# A nanobody against a gas vesicle synthesis protein: side chains at a helix-and-strand site

## The starting design and its footprint

The target is a gas vesicle synthesis protein from Paracoccaceae; the sequence shown may be only one domain. Gas vesicles are gas-filled protein shells that give some microbes buoyancy.

Target sequence: MEQPKPGSFSTEGGAAAMSMVEIIALARRALTAMNGSPIDAVAQCEGEDDGSWRVVIDVVESPARMGNNDLLCAYEIRVSPQGKVAGFQRLGRYHREDGSVG

The binder is a nanobody, numbered sequentially along its chain.

Starting nanobody: QVQLQESGGGLVQPGGSLRLSCAASGDFDSLLAVGWYRQAPGHQRELVAVKLDELYIKYTESVKGRFTISRDNARKMVYLQMNSLKPEDTAVYYCNAYSADVSATDEDEYNYWGQGTQVTVSS

This is the structural model for those sequences.
Amino acid sequence: MEQPKPGSFSTEGGAAAMSMVEIIALARRALTAMNGSPIDAVAQCEGEDDGSWRVVIDVVESPARMGNNDLLCAYEIRVSPQGKVAGFQRLGRYHREDGSVG
Amino acid sequence: QVQLQESGGGLVQPGGSLRLSCAASGDFDSLLAVGWYRQAPGHQRELVAVKLDELYIKYTESVKGRFTISRDNARKMVYLQMNSLKPEDTAVYYCNAYSADVSATDEDEYNYWGQGTQVTVSS
């Protein structure tokens, strides 16, 4: 089982595909550039049929005063098959307990 | 690596206009996002405008409709057109950029800042 090296990125000579790790790193950076709230988690990262990627990342919009029921805000970042940010969209806000599955 | 250099600051009367310029040297085409921040005395640095790629722009609420960020890839320049200036806009303005090169993991290798240019709005 092989893991990509930290910080490695293939840009050589043409149509080299970005790995899922690289796609997540790009999406996190795009979100950080656009939003100052701390990232809570990468909720989804899915390849699409056209070779693009859909990344959903939650930020902590408002920390809970007590307990762990923070107000989160979800963002969708789309990355083209060429590795460019092609979409950036706020999906909505929810409290952490409302988003739990179990 | 990218180095950023601001210019165009100065003293202007309320209601006036200024255009800030940010010249980038190095790998401008690798920039994912370009932006402007400002810092007034006694305040934290705050976002003014950020442009992600060619399609998405965010402004802080107090400058919407008055300020316009733009990016000129051919000239390797980022601009901030500031119209209808108010005394509350007085600050040092900083150019900022983020690299799309995710192989750079240390923040100072992907998050670039200029030295700042002073804007003073006073009668």

The structures are models and each effect on binding is a computed interface score, not a laboratory measurement; whether any of these designs binds is unknown.

In the starting model, the nanobody covers a target helix running from about Glu22 to Met34, together with a nearby loop and strand from Lys84 to Phe88. CDR1 contributes Leu32, which lies against Leu26, Arg29, Ala30 and Val85 of the target. CDR2 places Val50, Leu52 and Tyr56 near Met34, with Leu52 and Tyr56 also meeting Phe88, while the Lys58 side chain hydrogen-bonds to the backbone of Met34. CDR3 gathers around the target's Arg29: the backbones of Ser99, Asp101 and Ala104 hydrogen-bond to it, and Tyr98 and Tyr110 lie against it. Val102 fits among Glu22, Ala25 and Leu26. This design is the first template.

## CDR1 on the helix and the CDR3 loop

Scoring Leu32→Ile suggests poorer predicted binding to the target, and the template is retained. In CDR1, Leu32 touches Leu26, Arg29, Ala30 and Val85; Ile32 keeps only Leu26 and Val85. The binder's Tyr98 also loses its contact with Arg29. The two side chains are equally greasy and equal in size, so the likely problem is the different branching of isoleucine, which seems to fill this spot less well.

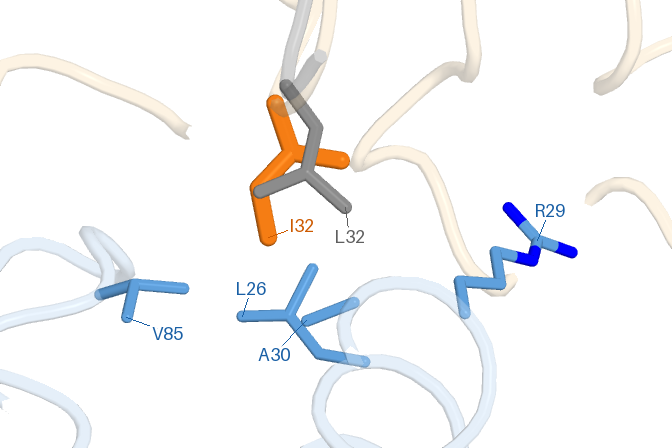
Close-up of Leu32→Ile, with the old side chain in gray, the new one in orange and target residues Leu26, Arg29, Ala30 and Val85 in blue. Throughout, dashed lines are the polar contacts of just the one model drawn; some don't hold up in repeat predictions, and the text doesn't count them.

Following Ser103→Thr, this binder is predicted to bind the target about as tightly as the template, which stays in place. Residue 103 sits in CDR3 at the margin of the interface. Serine makes only slight contact with the target's Gly7, and threonine makes similarly slight contact with Pro6. The added methyl group probably has too little target surface nearby to matter.

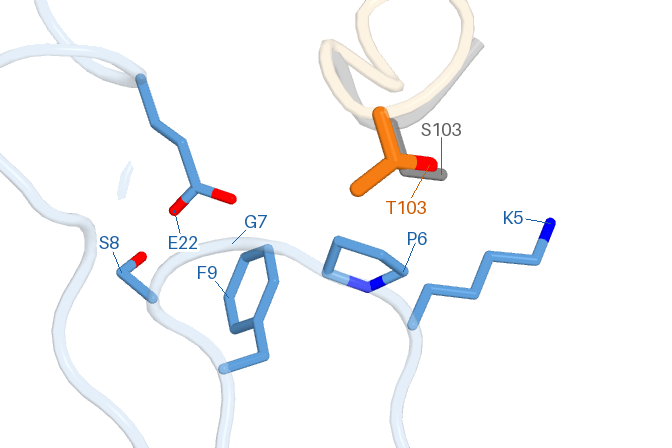
Close-up of Ser103→Thr, with target residues Lys5, Pro6, Gly7, Ser8, Phe9 and Glu22.

Following Ser99→Met, the modelled binder–target complex shows impaired binding, so the template does not change. Ser99 is a CDR3 residue whose backbone hydrogen-bonds to the target's Arg29. Met99 preserves that bond, but its longer side chain gains no target contact. A plausible reason is that a flexible, nonpolar chain gets little reward beside a charged arginine.

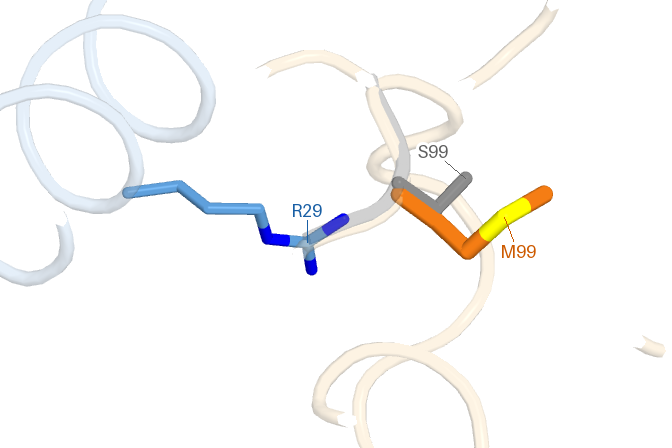
Close-up of Ser99→Met, with target residue Arg29.

Ser99→Arg leaves the binder a much weaker binder by prediction, and the template again stands. Serine offers a small side chain and a backbone hydrogen bond to Arg29. For the arginine mutant, the model settles on no reliable placement, so its contacts cannot be compared. Repulsion between two positive charges, Arg99 on the binder and Arg29 on the target, is a likely contributor.

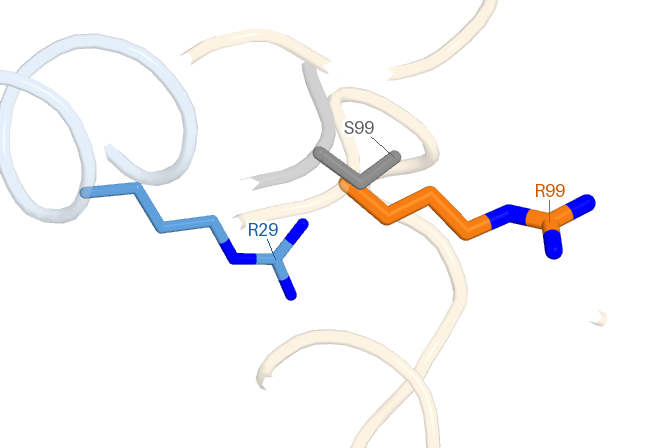
Close-up of Ser99→Arg, with target residue Arg29.

## The CDR2 centre and the CDR3 tyrosines

Scoring Leu52→Tyr suggests far poorer predicted binding to the target, and the template is kept. Leu52 lies at the centre of CDR2, against Ala30, Met34 and Phe88 of the target. With tyrosine here, the model gives no dependable arrangement of the two proteins, so no replacement contacts can be read. The larger, more polar ring may simply be too big for a space that leucine fills.

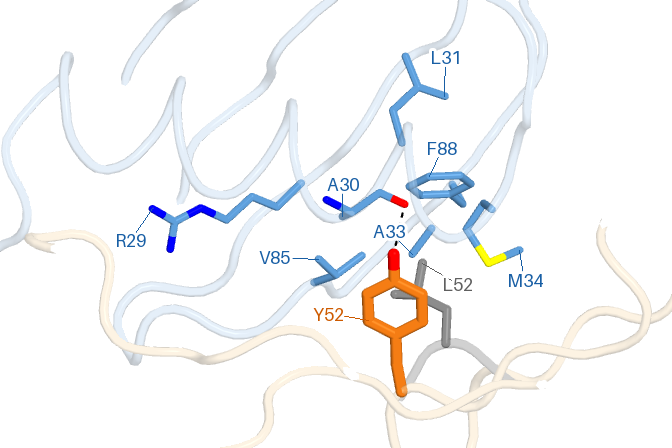
Close-up of Leu52→Tyr, with target residues including Ala30, Met34, Val85 and Phe88.

Following Tyr98→Arg, the binder is expected to hold the target about as tightly as the template, which is not replaced. In CDR3, Tyr98 lies against Arg29, Thr32 and Ala33. Arg98 gives up the contact with Arg29, stays against Ala33 and hydrogen-bonds to Thr32, while the binder's Lys58 now also rests on Met34. The new polar contact probably offsets the lost aromatic one.

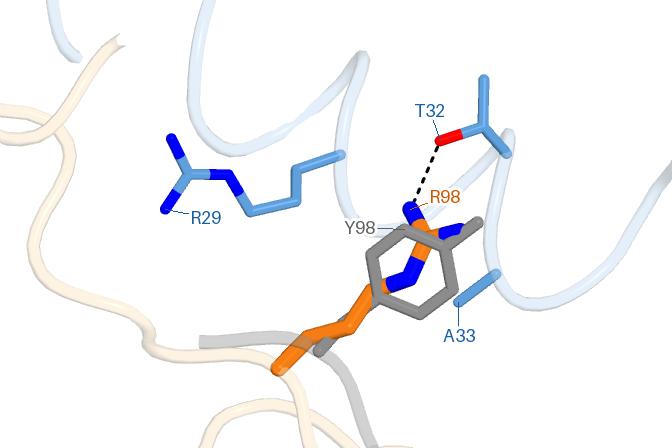
Close-up of Tyr98→Arg, with target residues Arg29, Thr32 and Ala33.

Following Tyr110→Gly, the predicted complex shows impaired binding, and the template remains as it was. Tyr110, late in CDR3, lies against the target's Arg29; glycine has no side chain with which to do so. CDR2 shifts as well. Asp53 and Tyr56 gain hydrogen bonds to the backbones of Val85 and Phe88, and Tyr56 meets Gly87 but leaves Met34. Leu32 loses Val85 and Leu52 loses Phe88. The gains apparently do not make up for the missing aromatic ring and the lost nonpolar contacts.

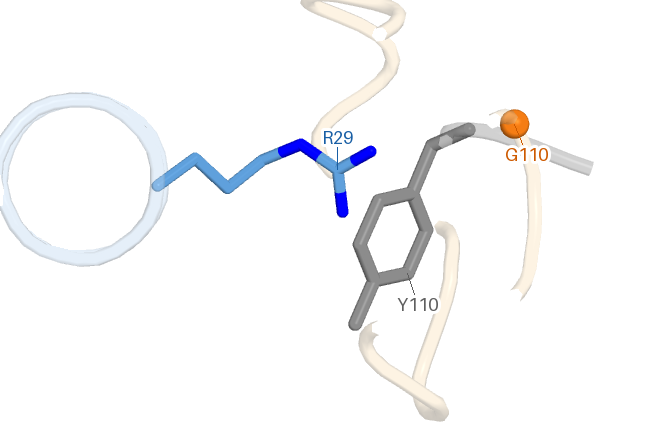
Close-up of Tyr110→Gly, with target residue Arg29.

Ser99→Asn leaves the binder an equally good binder, to within the resolution of the prediction, and the template carries on. The backbone hydrogen bond from residue 99 to Arg29 is present before and after. Asparagine is larger than serine but still polar and uncharged, which probably explains why it is tolerated beside the arginine.

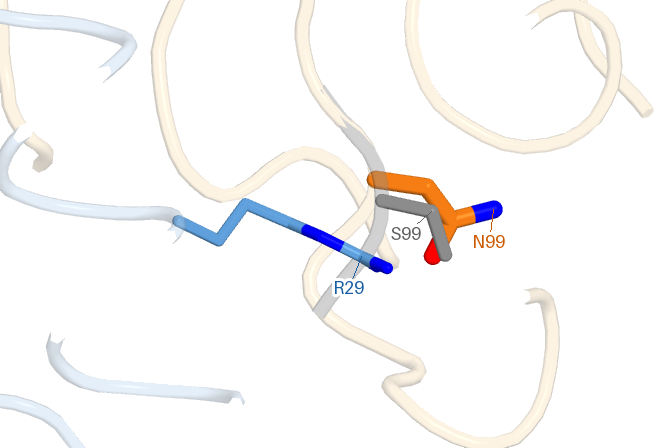
Close-up of Ser99→Asn, with target residue Arg29.

## CDR2 beside the loop, and CDR3 at Arg29

Scoring Ile57→Pro suggests better predicted binding to the target, and this mutant becomes the new template. Residue 57 is in CDR2 and has no steady target contact as either isoleucine or proline. The changes lie nearby: Asp53 now rests on Lys84 and its side chain hydrogen-bonds to the backbone of Val85, while Leu52 gains Val85 but loses Phe88. Leu32 leaves Val85 and Val50 leaves Met34. Proline stiffens a backbone, so it may favor a loop shape that brings Asp53 to the target, though the contacts show this only indirectly.

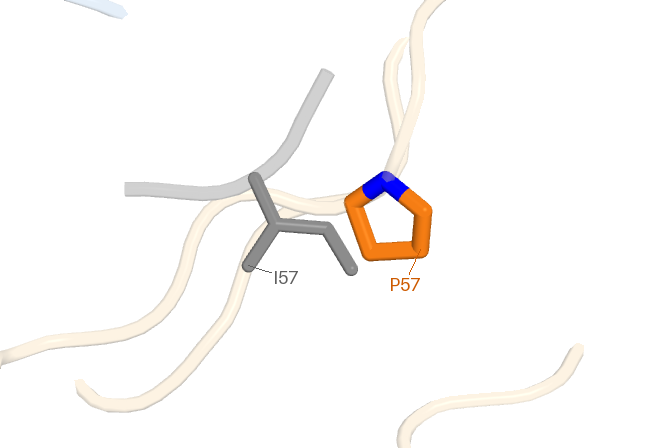
Close-up of Ile57→Pro, with no target residue close enough to be drawn.

Following Asp101→Asn, this binder is predicted to bind about as tightly as the template, which still carries Pro57 and is left unchanged. Asp101 is in CDR3, and its backbone hydrogen-bonds to the target's Arg29. Asn101 makes the same bond. Removing the negative charge has little computed effect, presumably because the backbone, not the side chain, makes the contact.

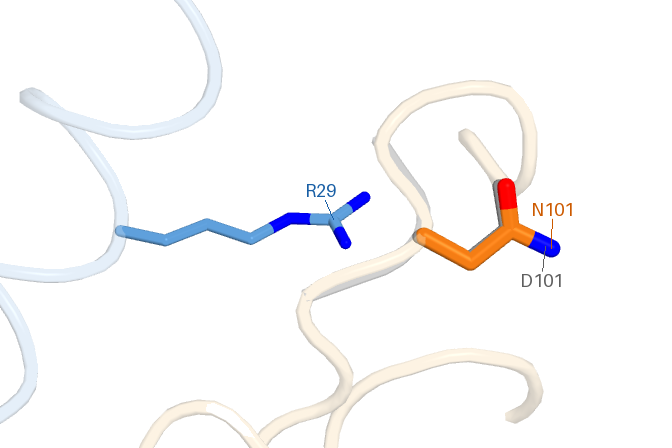
Close-up of Asp101→Asn, with target residue Arg29.

Following Leu52→Ile, the modelled complex shows severely impaired binding, and the Pro57 template is retained. On this template Leu52 touches Ala30, Met34 and Val85. The isoleucine mutant yields no reliable placement, so the contacts it would make remain unknown. Isoleucine matches leucine in size and greasiness, which points to side-chain shape as the probable difficulty.

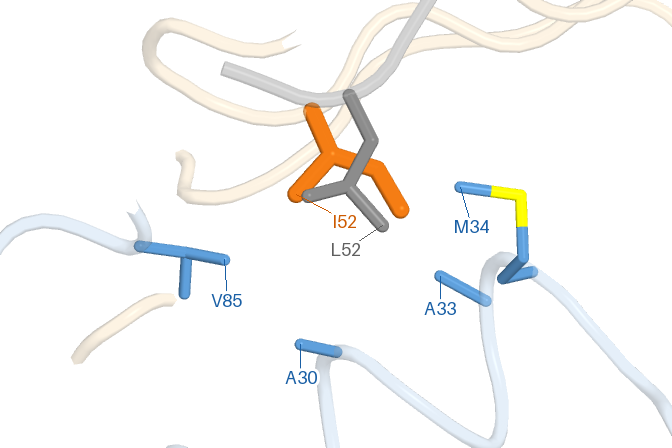
Close-up of Leu52→Ile, with target residues Ala30, Ala33, Met34 and Val85.

## CDR3 around Arg29

Ser99→Glu leaves the binder an equally good binder by prediction, with no change of template. The backbone of residue 99 hydrogen-bonds to Arg29 in both versions, and the glutamate side chain shows no additional contact. Its negative charge is at least compatible with the target's positive one, which may help this longer side chain to be accepted.

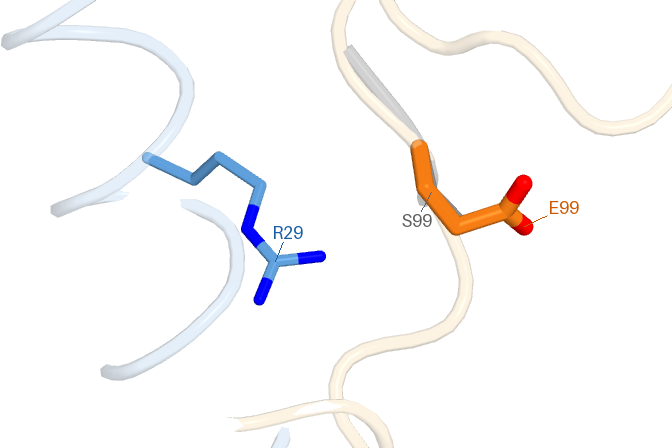
Close-up of Ser99→Glu, with target residue Arg29.

Scoring Ser99→Tyr suggests poorer predicted binding to the target, so the template stays. Tyr99 keeps the backbone hydrogen bond to Arg29, yet its ring adds no contact with the target. The contacts therefore do not reveal the cause; the bulk of a large, mostly nonpolar side chain is a reasonable suspect.

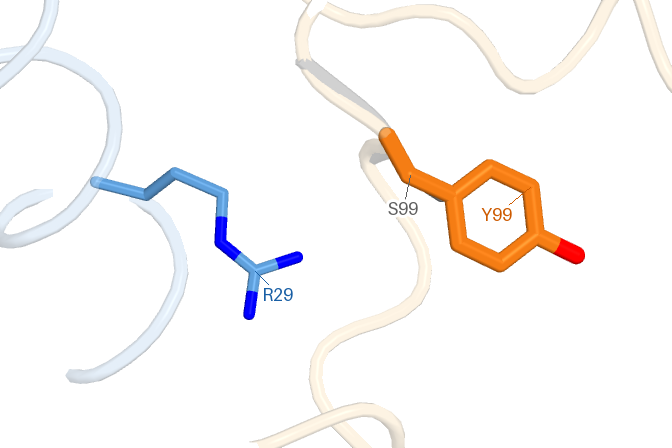
Close-up of Ser99→Tyr, with target residue Arg29.

Following Ala104→Ser, the binder is expected to bind about as tightly as the template, which is carried on unaltered. Residue 104 is another CDR3 position whose backbone hydrogen-bonds to Arg29, and serine maintains that bond. Tyr98 loses its contact with Arg29, with little net effect. The added hydroxyl is small, which probably accounts for the mild response.

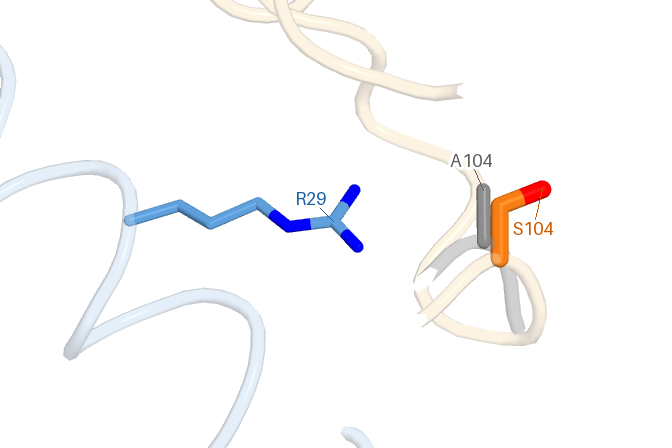
Close-up of Ala104→Ser, with target residue Arg29.

## CDR2 along the strand

Following Leu55→Val, the predicted complex shows improved binding, and the template now carries Val55 as well as Pro57. In CDR2, Leu55 lies along Val85, Ala86, Gly87 and Phe88 of the target, and the shorter valine touches all four. Val50 regains Met34, while Glu54 gives up Ala86. Valine's smaller size may let it cover the strand while allowing its neighbors to settle closer.

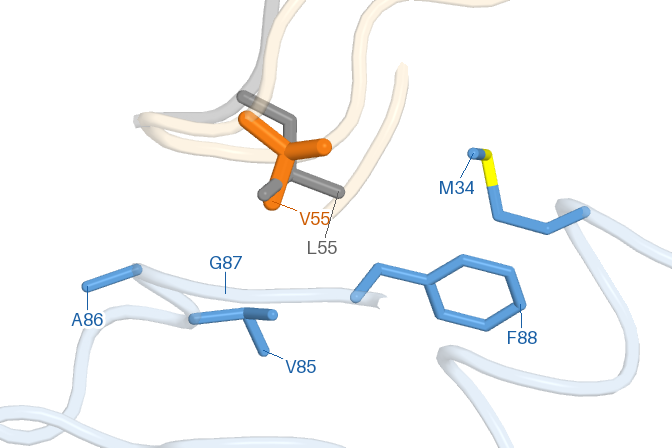
Close-up of Leu55→Val, with target residues Met34, Val85, Ala86, Gly87 and Phe88.

Tyr56→Pro leaves the binder a stronger binder by prediction, and this mutant becomes the template. Tyr56 meets Met34 and Phe88 in the starting design, but has no steady target contact on the Pro57/Val55 template, and neither does Pro56. No other contact changes to explain the gain. A stiffer CDR2 loop is possible, but remains a guess.

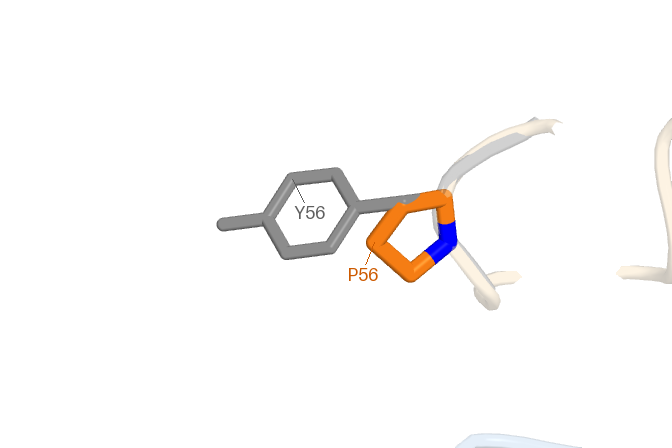
Close-up of Tyr56→Pro, with no target residue close enough to be drawn.

## The best design and what the target favors

The overall best design combines Leu55→Val/Tyr56→Pro/Ile57→Pro, and its predicted binding is far better than that of the starting nanobody.

Final nanobody: QVQLQESGGGLVQPGGSLRLSCAASGDFDSLLAVGWYRQAPGHQRELVAVKLDEVPPKYTESVKGRFTISRDNARKMVYLQMNSLKPEDTAVYYCNAYSADVSATDEDEYNYWGQGTQVTVSS

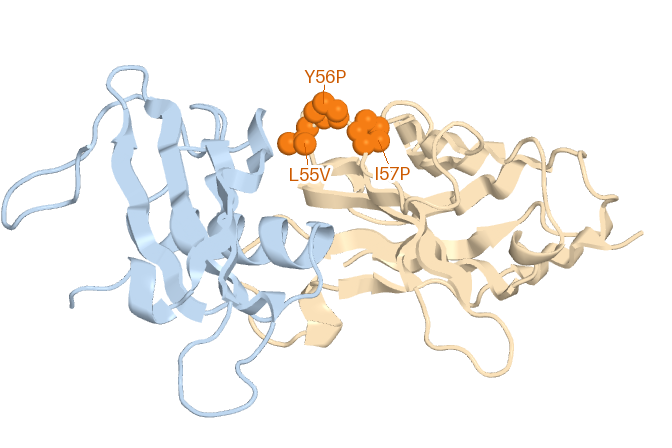
The whole final complex, with the target in pale blue, the binder in pale orange and the side chains that differ from the start as orange spheres.

The predictions favor a binder that treats this site as two surfaces. Against the helix, they favor leucine at binder positions 32 and 52. Isoleucine is worse at both, and tyrosine is much worse at 52, so greasiness alone is not enough. Val50 and Val102 add nonpolar contacts, and Lys58 reaches the backbone of Met34, but these three positions are untested.

Around the target's Arg29, the predictions favor letting the CDR3 backbone do much of the work. Positions 101 and 104 accept a small polar side chain without clear cost. Position 99 accepts serine, asparagine or glutamate; methionine and tyrosine weaken predicted binding, and arginine is the one to avoid most. An aromatic ring at 110 is favored over glycine, although CDR2 contacts change in that mutant too. Position 98 is more forgiving, as tyrosine and arginine perform alike.

Along the Lys84–Phe88 loop and strand, valine is favored over leucine at 55. In the final model, Asp53 and Glu54 both lie near Lys84, a sensible pairing of opposite charges, though neither was varied. Prolines at 56 and 57 are favored without touching the target, so residues that shape a loop can matter as much as those that meet the surface; how they help remains an inference.